The binder covers one face of an acylphosphatase from Bdellovibrionota, a surface built from one side of a helix and the strands beside it. The helix supplies I52, E53, L55, K56, H59, R60 and T63. The strands supply L2, M4 and the run from V71 to Q80. Greasy residues (L2, M4, I52, L55, L78) lie among charged ones: acidic E73, E75 and D77 on the strands, basic K56 and R60 on the helix. A good partner therefore has to bury grease and match charge at the same time.

Target sequence: MLQMTLIIKGKVQRVGFRYSVVDFVHSEKLPIVGHVRNMPDGSVHVIAQGDIEALKELHRFCTKGPPRAEVREVEQDLIQINKAEFSDFVVLAD

The binder is an antibody Fv. Its heavy-chain residues carry the prefix H: and its light-chain residues L:, while residues without a prefix belong to the target. Numbering runs sequentially along each chain, not by an antibody scheme.

Starting binder, heavy then light chain: VH: QVQLVQSGAEVKKPGASVKVSCKASGYNFTKSLLNWVRQATGQGLEWMGGMDLRKGRIGYAQKFQGRVTMTTNTAISTAYMELSSLRSEDTAVYYCVRAPNLFETPIGGKLEFPWGQGTLVTVSS VL: QSVLTQPPSASGTPGQRVTISCSGSSSNIGALLVSWYQQLPGTAPKLLIYSNDDRPSGVPDRFSGSKSGTSASLAIGGLQSEDEADYYCAALDVSLGFGTVFGGGTRLTVL

Predicted starting complex, target first:
Amino acid sequence: MLQMTLIIKGKVQRVGFRYSVVDFVHSEKLPIVGHVRNMPDGSVHVIAQGDIEALKELHRFCTKGPPRAEVREVEQDLIQINKAEFSDFVVLAD
Amino acid sequence: QVQLVQSGAEVKKPGASVKVSCKASGYNFTKSLLNWVRQATGQGLEWMGGMDLRKGRIGYAQKFQGRVTMTTNTAISTAYMELSSLRSEDTAVYYCVRAPNLFETPIGGKLEFPWGQGTLVTVSS
Amino acid sequence: QSVLTQPPSASGTPGQRVTISCSGSSSNIGALLVSWYQQLPGTAPKLLIYSNDDRPSGVPDRFSGSKSGTSASLAIGGLQSEDEADYYCAALDVSLGFGTVFGGGTRLTVL
């Protein structure tokens, strides 16, 4: 099982980004758990745990985001983990 | 255009070292992934190691651990691979390769991942 | 000996569709991403497919990649004489800290 970390930069806060990511995971029924949160530097951070194909689909969505978003850069990292560490995919409060 | 230009061919004796350079142009070198791959004549491709320049991480293939060192000079967008204690089995063409990220981001649209032209290293007594 | 297994040769006639297989394991193709490279005689390899099924700029859509389980496949539609080359699969491998492993290559002959 894998964990993907995304750091999403651009006009990505106050545009519904976090909620659109959760909606995407749930509506596409991706087998992904983790969370999305705003960071003080204006970026959006995603922690996502799942298989490589589901993570690829989530990454693809995050390069676009919702209509009001302007994604300039997506930093990524991927590590191997033993098992899922979350039970759902949620927005984390600031 | 995205380019990787390597240093010229070298002839070495067993026990010597070789340092191959790879100069990048046409893309953001410091936010890229670079691999070193070699190919002996008539043989397949062999991964030697990789460099994640954004994170400053370098990984070497187990076979070359202890003999290979990969470095950069970011001021001139140049990567280096040094292989020590050369043997005749190290005779090969050595390539630097721009690797795609795990998942590519299609923002800004430079989706070119060239190989360098190759550097022939001949190890003979 | 290559970590990934490919047939040593394949052939087709112009206009046909050819597939090249690549067999790996749960630590590479089964867990991570696959790439395909074309090597024309006397030249450096060229990336055709990355991330299982994505094409870099300038690669026509008659080249396509797929994977299922621990195996991957490169398909070449509308075969052209210029497609005569060696083809290598590559994959990332979790047991190597996401290092790359290669197939042994497939020599494609266009008849």
């Amino acid at each position: 099982m894998l964990q993907m970390t995304l750091i999403i930069k651009g006009k990505v806060q106050r545009v519904g980004f976090r909620y659109s990511v959760v909606d995407f995971v749930h509506s596409e029924k991706l087998p992904i758990v983790g969370h999305v949160r705003n960071m003080p530097d204006g970026s959006v951070h995603v922690i996502a745990q799942g298989d490589i194909e589901a993570l690829k689909e989530l990454h693809r969505f995050c390069t676009k985001g919702p209509p009001r978003a302007e994604v300039r850069e997506v930093e990524q990292d991927l590590i191997q983990i033993n098992k899922a560490e979350f039970s759902d995919f949620v927005v984390l409060a600031d | 255009q995205v380019q990787l230009v390597q240093s010229g061919a070298e002839v070495k004796k067993p026990g010597a070292s070789v340092k191959v350079s790879c100069k990048a142009s046409g893309y953001n070198f410091t936010k890229s992934l670079l691999n070193w791959v070699r190919q002996a004549t008539g043989q397949g491709l062999e991964w030697m190691g990789g460099m994640d320049l954004r994170k400053g991480r370098i990984g070497y293939a187990q076979k070359f651990q202890g003999r290979v060192t990969m470095t950069t000079n970011t001021a001139i967008s140049t990567a280096y691979m040094e292989l020590s204690s050369l043997r005749s089995e190290d005779t090969a063409v050595y390539y630097c390769v721009r690797a795609p990220n795990l998942f590519e981001t299609p923002i800004g649209g430079k989706l070119e991942f060239p190989w360098g032209q190759g550097t022939l290293v001949t190890v003979s007594s | 000996q290559s970590v990934l297994t490919q047939p040593p040769s394949a052939s087709g006639t112009p206009g046909q569709r050819v597939t090249i297989s690549c067999s790996g394991s749960s630590s590479n193709i089964g867990a991570l991403l696959v790439s395909w490279y074309q090597q024309l005689p006397g030249t450096a390899p060229k990336l055709l497919i990355y991330s299982n099924d994505d094409r870099p700029s300038g690669v026509p859509d008659r080249f396509s990649g797929s994977k299922s389980g621990t195996s991957a496949s490169l398909a070449i539609g509308g075969l052209q004489s210029e497609d005569e080359a060696d083809y290598y699969c590559a994959a990332l491998d979790v047991s190597l800290g996401f290092g790359t492993v290669f197939g042994g290559g497939t020599r494609l002959t266009v008849l």

In the starting model, H:F103 in CDR-H3 sat against M4, I52, L55, K56 and H59. Around it, H:K31 paired with E73, H:R57 with D77, and L:D53 and L:D54 with K56. Both the structures and the binding outcomes below were computed, not measured.

Each round made two swaps in the current baseline, and the result replaced the baseline only if predicted binding improved.

## Round 1: H:E104S and L:V94I

This round shortened an acidic side chain in CDR-H3 and slightly enlarged a greasy one in CDR-L3. Predicted binding was essentially unchanged, so the baseline stayed. H:E104 had only grazed H59, and H:S104 held nothing steadily. L:I94 rested on Q80 just as L:V94 had. Probably neither swap had much contact to lose or gain.

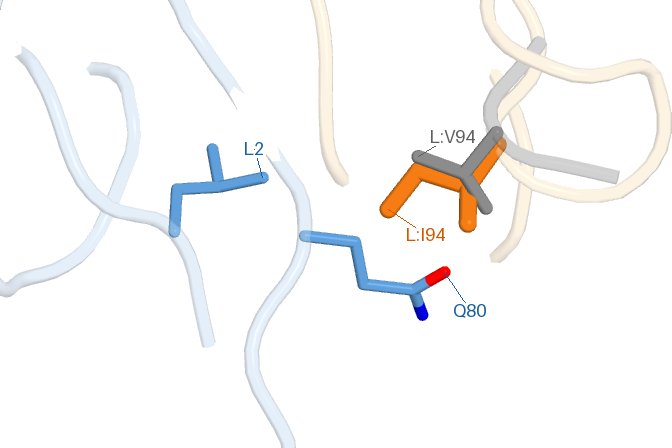
L:V94I beside L2 and Q80, with the old side chain in gray, the new one in orange and the target's residues in blue, as in every close-up. These views use one predicted model apiece and draw its polar contacts as dashes; the text goes by what most predictions agree on, which may be fewer bonds.

## Round 2: H:K31H and H:K55H

Two lysines, one in CDR-H1 and one in CDR-H2, became histidines. Predicted binding was again about unchanged, and the baseline was kept. H:K31 had formed a salt bridge with E73, which H:H31 gave up. H:H55 still lay against D77, as the lysine had. The lost salt bridge apparently counted for little in the prediction.

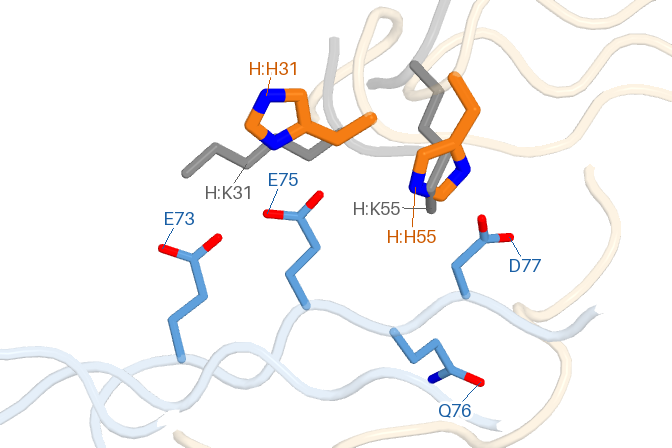
H:K55H and H:K31H near E73, E75, Q76 and D77.

## Round 3: H:N101K and L:L92K

Here two lysines came in, one in CDR-H3 and one in CDR-L3. Predicted binding improved, and both swaps joined the baseline. The contacts don't show why: residue H:101 only grazed Q76 before and after, and residue L:92 touched nothing steadily in either form. The two lysines were not tested apart, so the gain belongs to the pair.

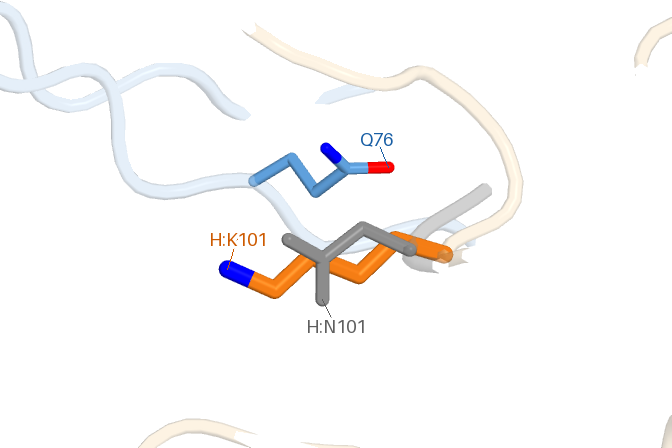
H:N101K beside Q76.

## Round 4: H:F103W and H:E104D

Neighbors in CDR-H3 changed together, one to a larger aromatic ring and one to a shorter acid. The result was reduced predicted binding, and the baseline stood. H:F103 had been in contact with M4, I52, L55, K56 and H59; H:W103 kept only H59, along with its backbone hydrogen bond to Q76. H:T105 also lost its hydrogen bond to H59. Tryptophan may simply have been too bulky for the space phenylalanine filled.

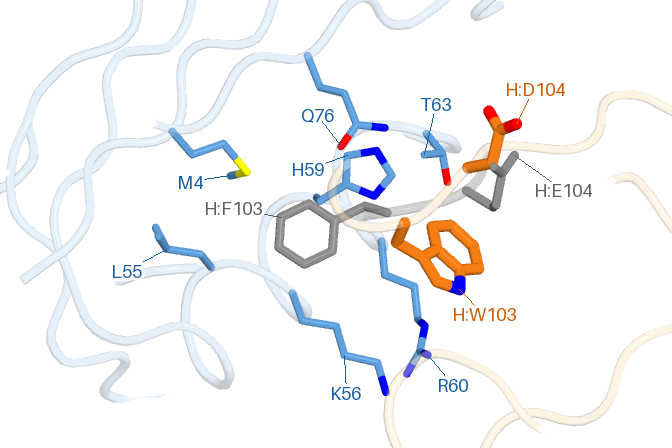
H:F103W and H:E104D among M4, L55, K56, H59, R60, T63 and Q76.

## Round 5: H:K31R and L:D53S

A lysine in CDR-H1 became arginine, and an aspartate in CDR-L2 became serine. Predicted binding was roughly unchanged; neither swap was carried forward. H:R31 kept the salt bridge with E73. L:S53 lost the one L:D53 had made with K56, a loss that L:D54, which also paired with K56 in the baseline, may have cushioned.

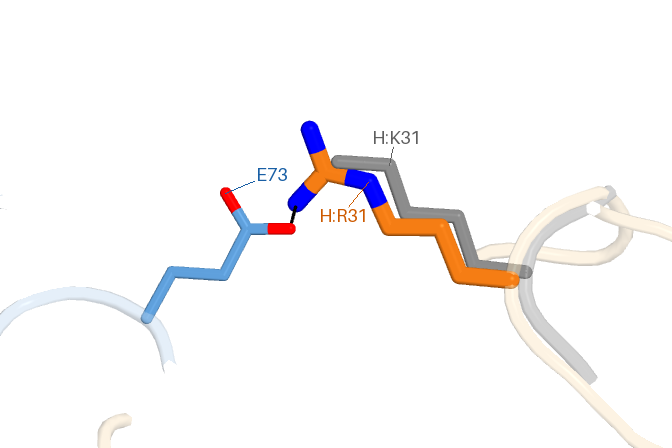
H:K31R facing E73.

## Round 6: H:P106L and L:L32H

This pair replaced a proline in CDR-H3 and a leucine in CDR-L1. Predicted binding was greatly reduced, and the baseline remained. L:L32 had packed against I52, while L:H32 only brushed it, perhaps because histidine is more polar and suits a greasy neighbor less well. Residue H:106 had no steady contact in either form, yet H:T105 next door lost its hydrogen bond to H59. Which swap did more harm is unknown.

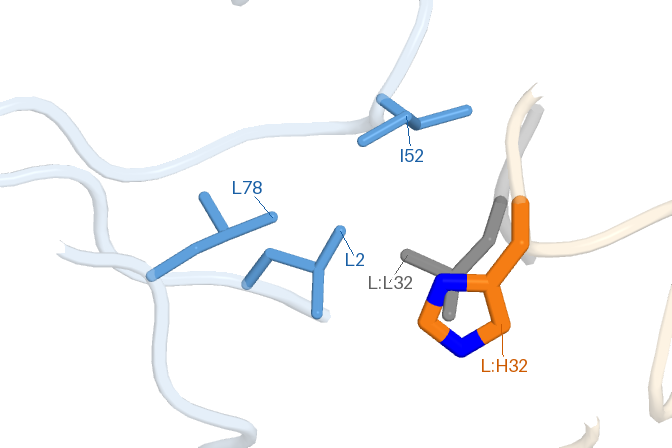
L:L32H near L2, I52 and L78.

## Round 7: H:F103L and L:L32F

Now the aromatic ring at H:103 gave way to leucine, while L:32 gained one. Predicted binding was much reduced, leaving the baseline as it was. H:L103 still reached M4, K56 and H59 and added L78, but it lost I52 and L55. L:F32 barely met I52, and L:F98 came away from L78. Leucine was probably too small to fill the place of phenylalanine, though the two swaps can't be separated.

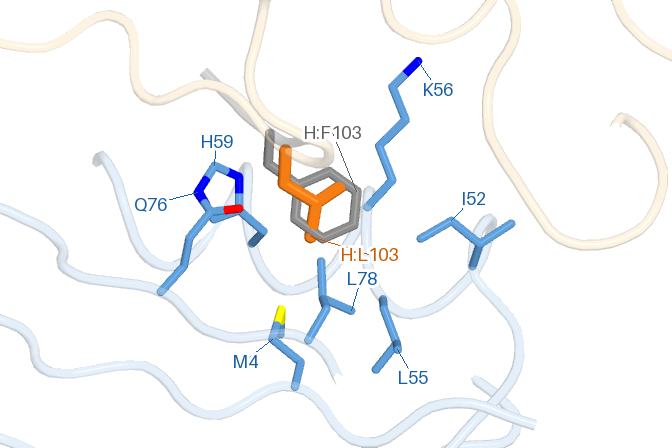
H:F103L among M4, I52, L55, K56, H59, Q76 and L78.

## Round 8: H:F103I and L:V94I

H:103 took another greasy side chain without a ring, alongside the L:94 swap from round 1. Predicted binding was again greatly reduced, and the baseline held. The model placed the binder differently on the target: H:I103 now lay against E73, away from all its former partners, and L:I94 only grazed Q80. Isoleucine may have offered too little bulk to hold the original placement.

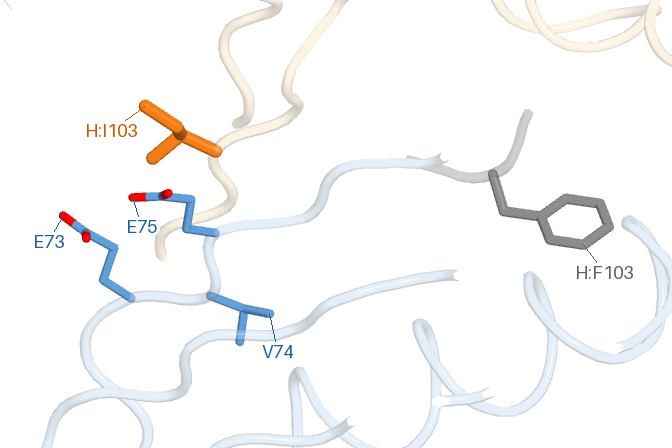
H:F103I near E73, V74 and E75, with the old binder laid onto the new pose.

## Round 9: L:D54L and L:F98V

In the light chain, an acid in CDR-L2 became greasy and a phenylalanine in CDR-L3 shrank to valine. Predicted binding was reduced by a large margin, so neither swap was kept. L:L54 could not form the salt bridge L:D54 had made with K56. L:F98 had packed on L78 and I79; L:V98 reached nothing steadily, plausibly because it is so much smaller. The shares of the damage remain unknown.

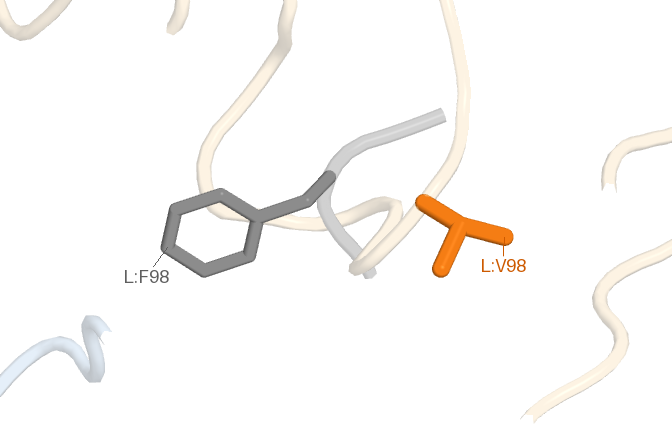
L:F98V with the old binder laid onto the new pose, where no target residue was close enough to draw.

## Round 10: H:R54K and L:S51R

An arginine in CDR-H2 became lysine, and a serine in CDR-L2 became arginine. Predicted binding was reduced, and the baseline carried on. H:R54 had paired with both E73 and E75, whereas H:K54 kept only E75. L:R51 retained its backbone hydrogen bond to K56 but brought its positive charge close to R60, a likely source of repulsion.

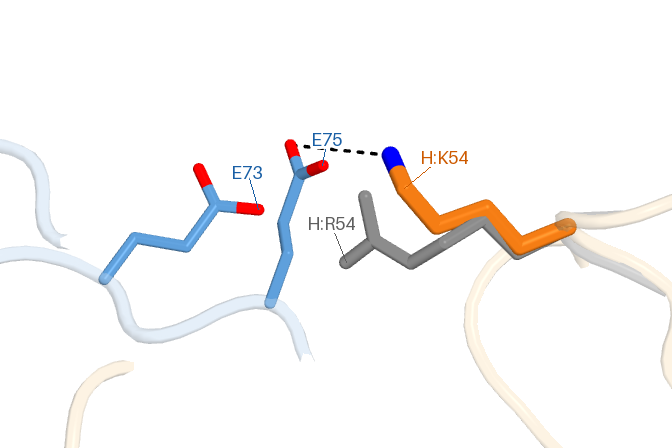
H:R54K beside E73 and E75.

## Round 11: H:R54Y and L:F98V

H:54 changed to tyrosine, together with the L:98 swap from round 9. Predicted binding was greatly reduced, and the baseline was retained. H:Y54 swapped the salt bridges with E73 and E75 for a hydrogen bond to E75, and still packed on it. L:V98 again lost L78 and I79. The smaller side chain at L:98 may account for much of this, but neither swap was tried alone.

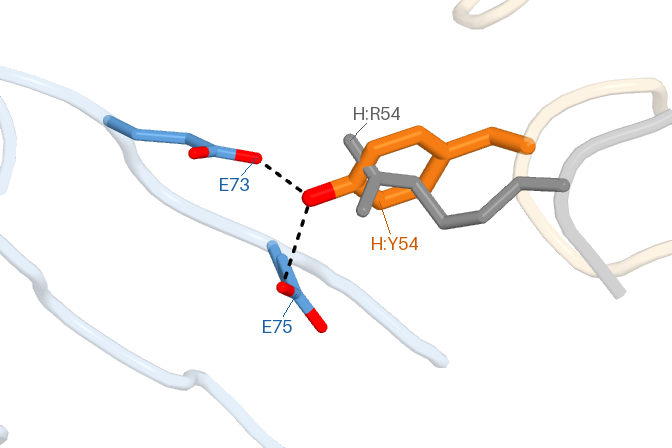
H:R54Y beside E73 and E75.

## Round 12: H:R54F and L:L33I

H:54 became phenylalanine, and a leucine in CDR-L1 became its isomer isoleucine. Predicted binding improved, and both swaps entered the baseline. H:F54 gave up both salt bridges and kept only its packing on E75. L:I33 stayed against I52, as L:L33 had. Elsewhere H:F103 picked up contact with L78, and that added greasy contact may have helped. The pair shares the credit.

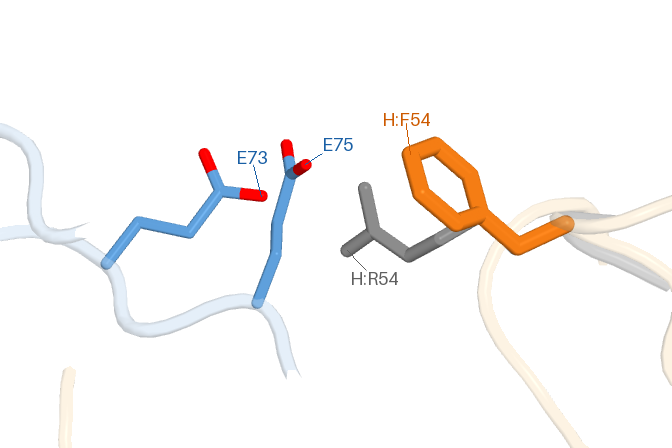
H:R54F beside E73 and E75.

## Round 13: H:L102Y and H:E104D

Two CDR-H3 positions flanking H:F103 changed at once. Predicted binding was reduced, and the baseline was left alone. H:Y102 kept its packing on L78 and gained a backbone hydrogen bond to Q76; H:D104 grazed H59 just as the glutamate had. However, H:F103 lost L78, and L:K67 lost its salt bridge with E53. Those losses may have outweighed the gain, though the contacts don't say which swap caused them.

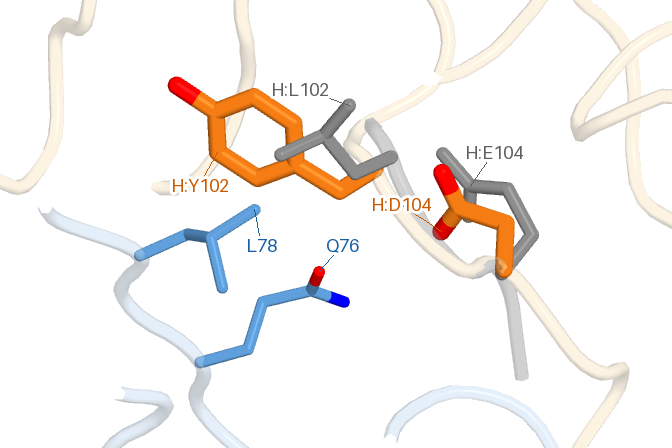
H:L102Y and H:E104D near Q76 and L78.

## Round 14: H:F54R and H:L102Y

This round returned H:54 to arginine and tried tyrosine at H:102 again. Predicted binding was about unchanged, so the baseline kept its phenylalanine and leucine. H:R54 regained salt bridges with E73 and E75 but also came near K9, another positive charge. H:Y102 again added its backbone hydrogen bond to Q76, while H:F103 lost L78. Gains and losses may have roughly canceled.

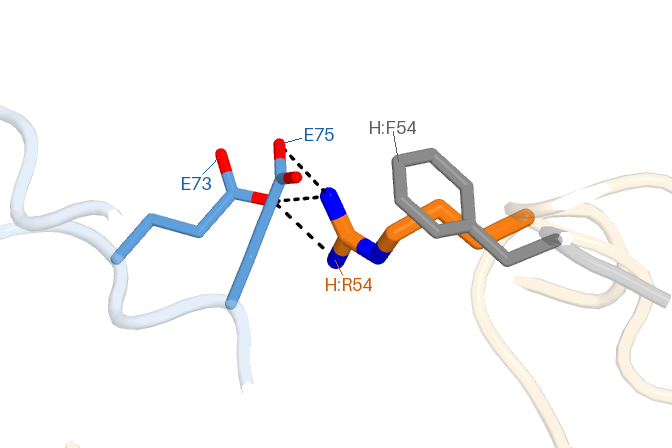
H:F54R beside E73 and E75.

## Round 15: H:K101N and L:N52K

H:101 went back to asparagine, and a CDR-L2 asparagine became lysine. Predicted binding was greatly reduced, and the baseline stayed put. L:K52 gained a salt bridge with E53, and H:N101 packed on Q76 much as H:K101 had. Apart from H:F103 losing L78, the contacts offer little to explain so large a drop. It would fit a benefit from lysine at H:101, but the companion swap clouds that reading.

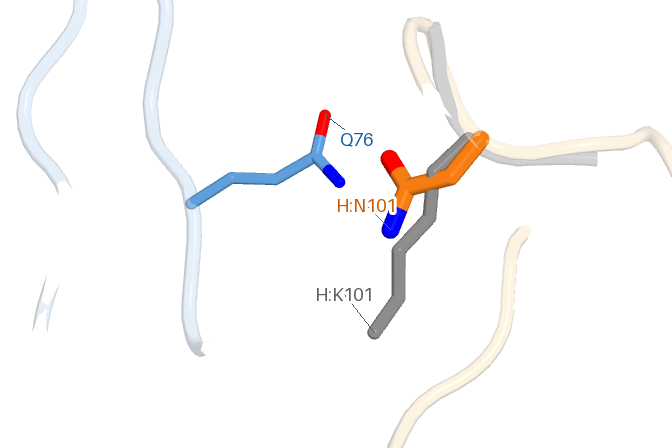
H:K101N beside Q76.

## Round 16: H:F103R and H:E104Q

H:103 received a long, positively charged side chain, and its neighbor lost its negative charge. Predicted binding was greatly reduced, and the baseline was unaffected. The model could not place either new residue reliably, so their contacts can't be read. A plausible reason is that arginine's charge suited neither the greasy residues H:F103 had covered nor the nearby positive K56.

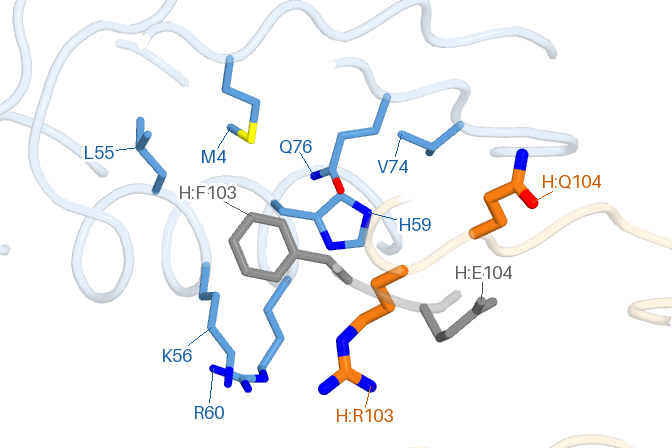
H:F103R and H:E104Q near M4, L55, K56, H59, R60, V74 and Q76.

## Round 17: H:K55Y and L:D53E

A CDR-H2 lysine became tyrosine, and a CDR-L2 aspartate became the longer glutamate. Predicted binding was reduced, and the baseline went on without them. H:Y55 still packed on D77 and added Q76. L:E53 kept the salt bridge with K56, but L:D54 lost its own. The contacts give no clear reason for the result.

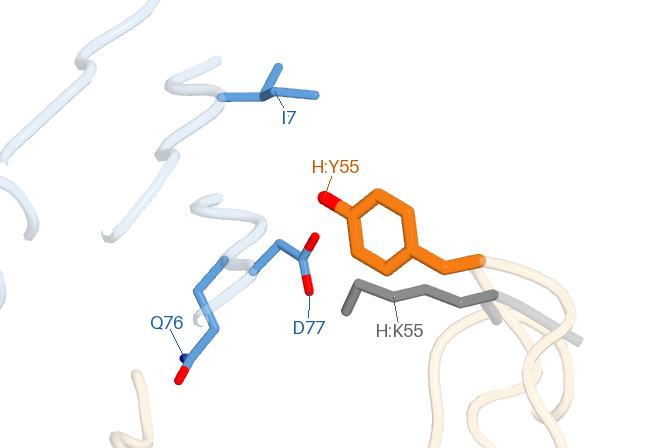
H:K55Y near I7, Q76 and D77.

## Round 18: H:L102Y and L:I33L

Tyrosine was placed at H:102 once more, this time as L:33 returned to leucine. Predicted binding improved, and both swaps were adopted. H:Y102 packed on D77 as well as L78 and made its backbone hydrogen bond to Q76. L:L33 touched K56 in addition to I52, and H:F103 added Q76. This broader packing may have made up for the salt bridge L:D54 lost with K56. The two swaps were not separated.

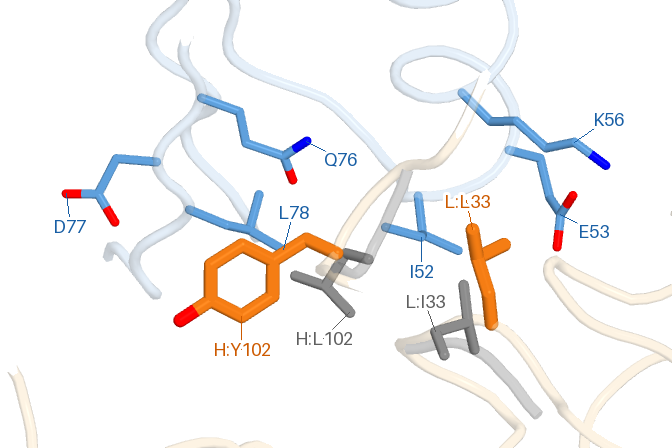
H:L102Y and L:I33L near I52, E53, K56, Q76, D77 and L78.

## The final design

The last baseline was the best design overall, with predicted binding greatly improved over the start. It differed by H:R54F, H:N101K, H:L102Y and L:L92K; L:33 ended as the leucine it began with.

Final binder, heavy then light chain: VH: QVQLVQSGAEVKKPGASVKVSCKASGYNFTKSLLNWVRQATGQGLEWMGGMDLFKGRIGYAQKFQGRVTMTTNTAISTAYMELSSLRSEDTAVYYCVRAPKYFETPIGGKLEFPWGQGTLVTVSS VL: QSVLTQPPSASGTPGQRVTISCSGSSSNIGALLVSWYQQLPGTAPKLLIYSNDDRPSGVPDRFSGSKSGTSASLAIGGLQSEDEADYYCAAKDVSLGFGTVFGGGTRLTVL

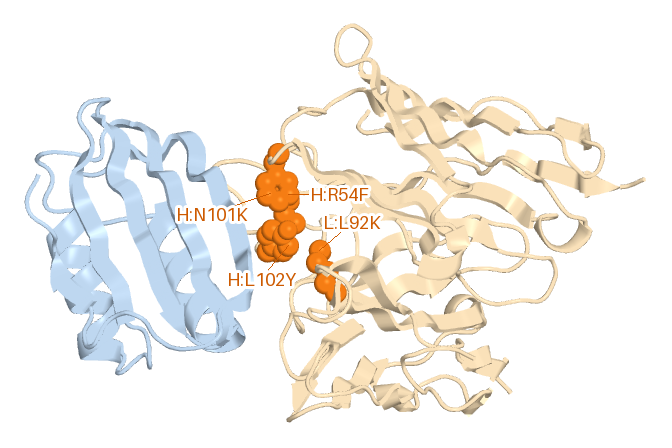
The whole final complex, with the target in pale blue, the binder in pale orange and the side chains that differ from the start as orange spheres.

## What this target wants from a binder

The predictions favored an aromatic anchor at the center, H:F103, over the greasy patch of M4, I52, L55 and L78. Tryptophan, leucine, isoleucine and arginine there all came with reduced predicted binding, though always beside a second swap. L:98 also favored phenylalanine: valine appeared in two rounds, both with large reductions. L:32 favored leucine, since histidine and phenylalanine each lost firm packing on I52. At L:33, leucine and isoleucine both served.

Around that core, the acidic strand did not demand a positive charge everywhere. H:54 did well as phenylalanine, and H:31 tolerated histidine or arginine. Lysine at H:101 looked favorable both when added and when removed, but always in company. Tyrosine at H:102 gave mixed results that depended on its partner. H:R57, paired with D77, was never varied.

Near K56, acids at L:53 and L:54 matched the charge, yet serine at L:53 was tolerated, and the best design lacked the L:54 salt bridge. The predictions advise against small or charged replacements for H:F103, against shrinking L:F98 and, more tentatively, against placing new positive charge beside R60.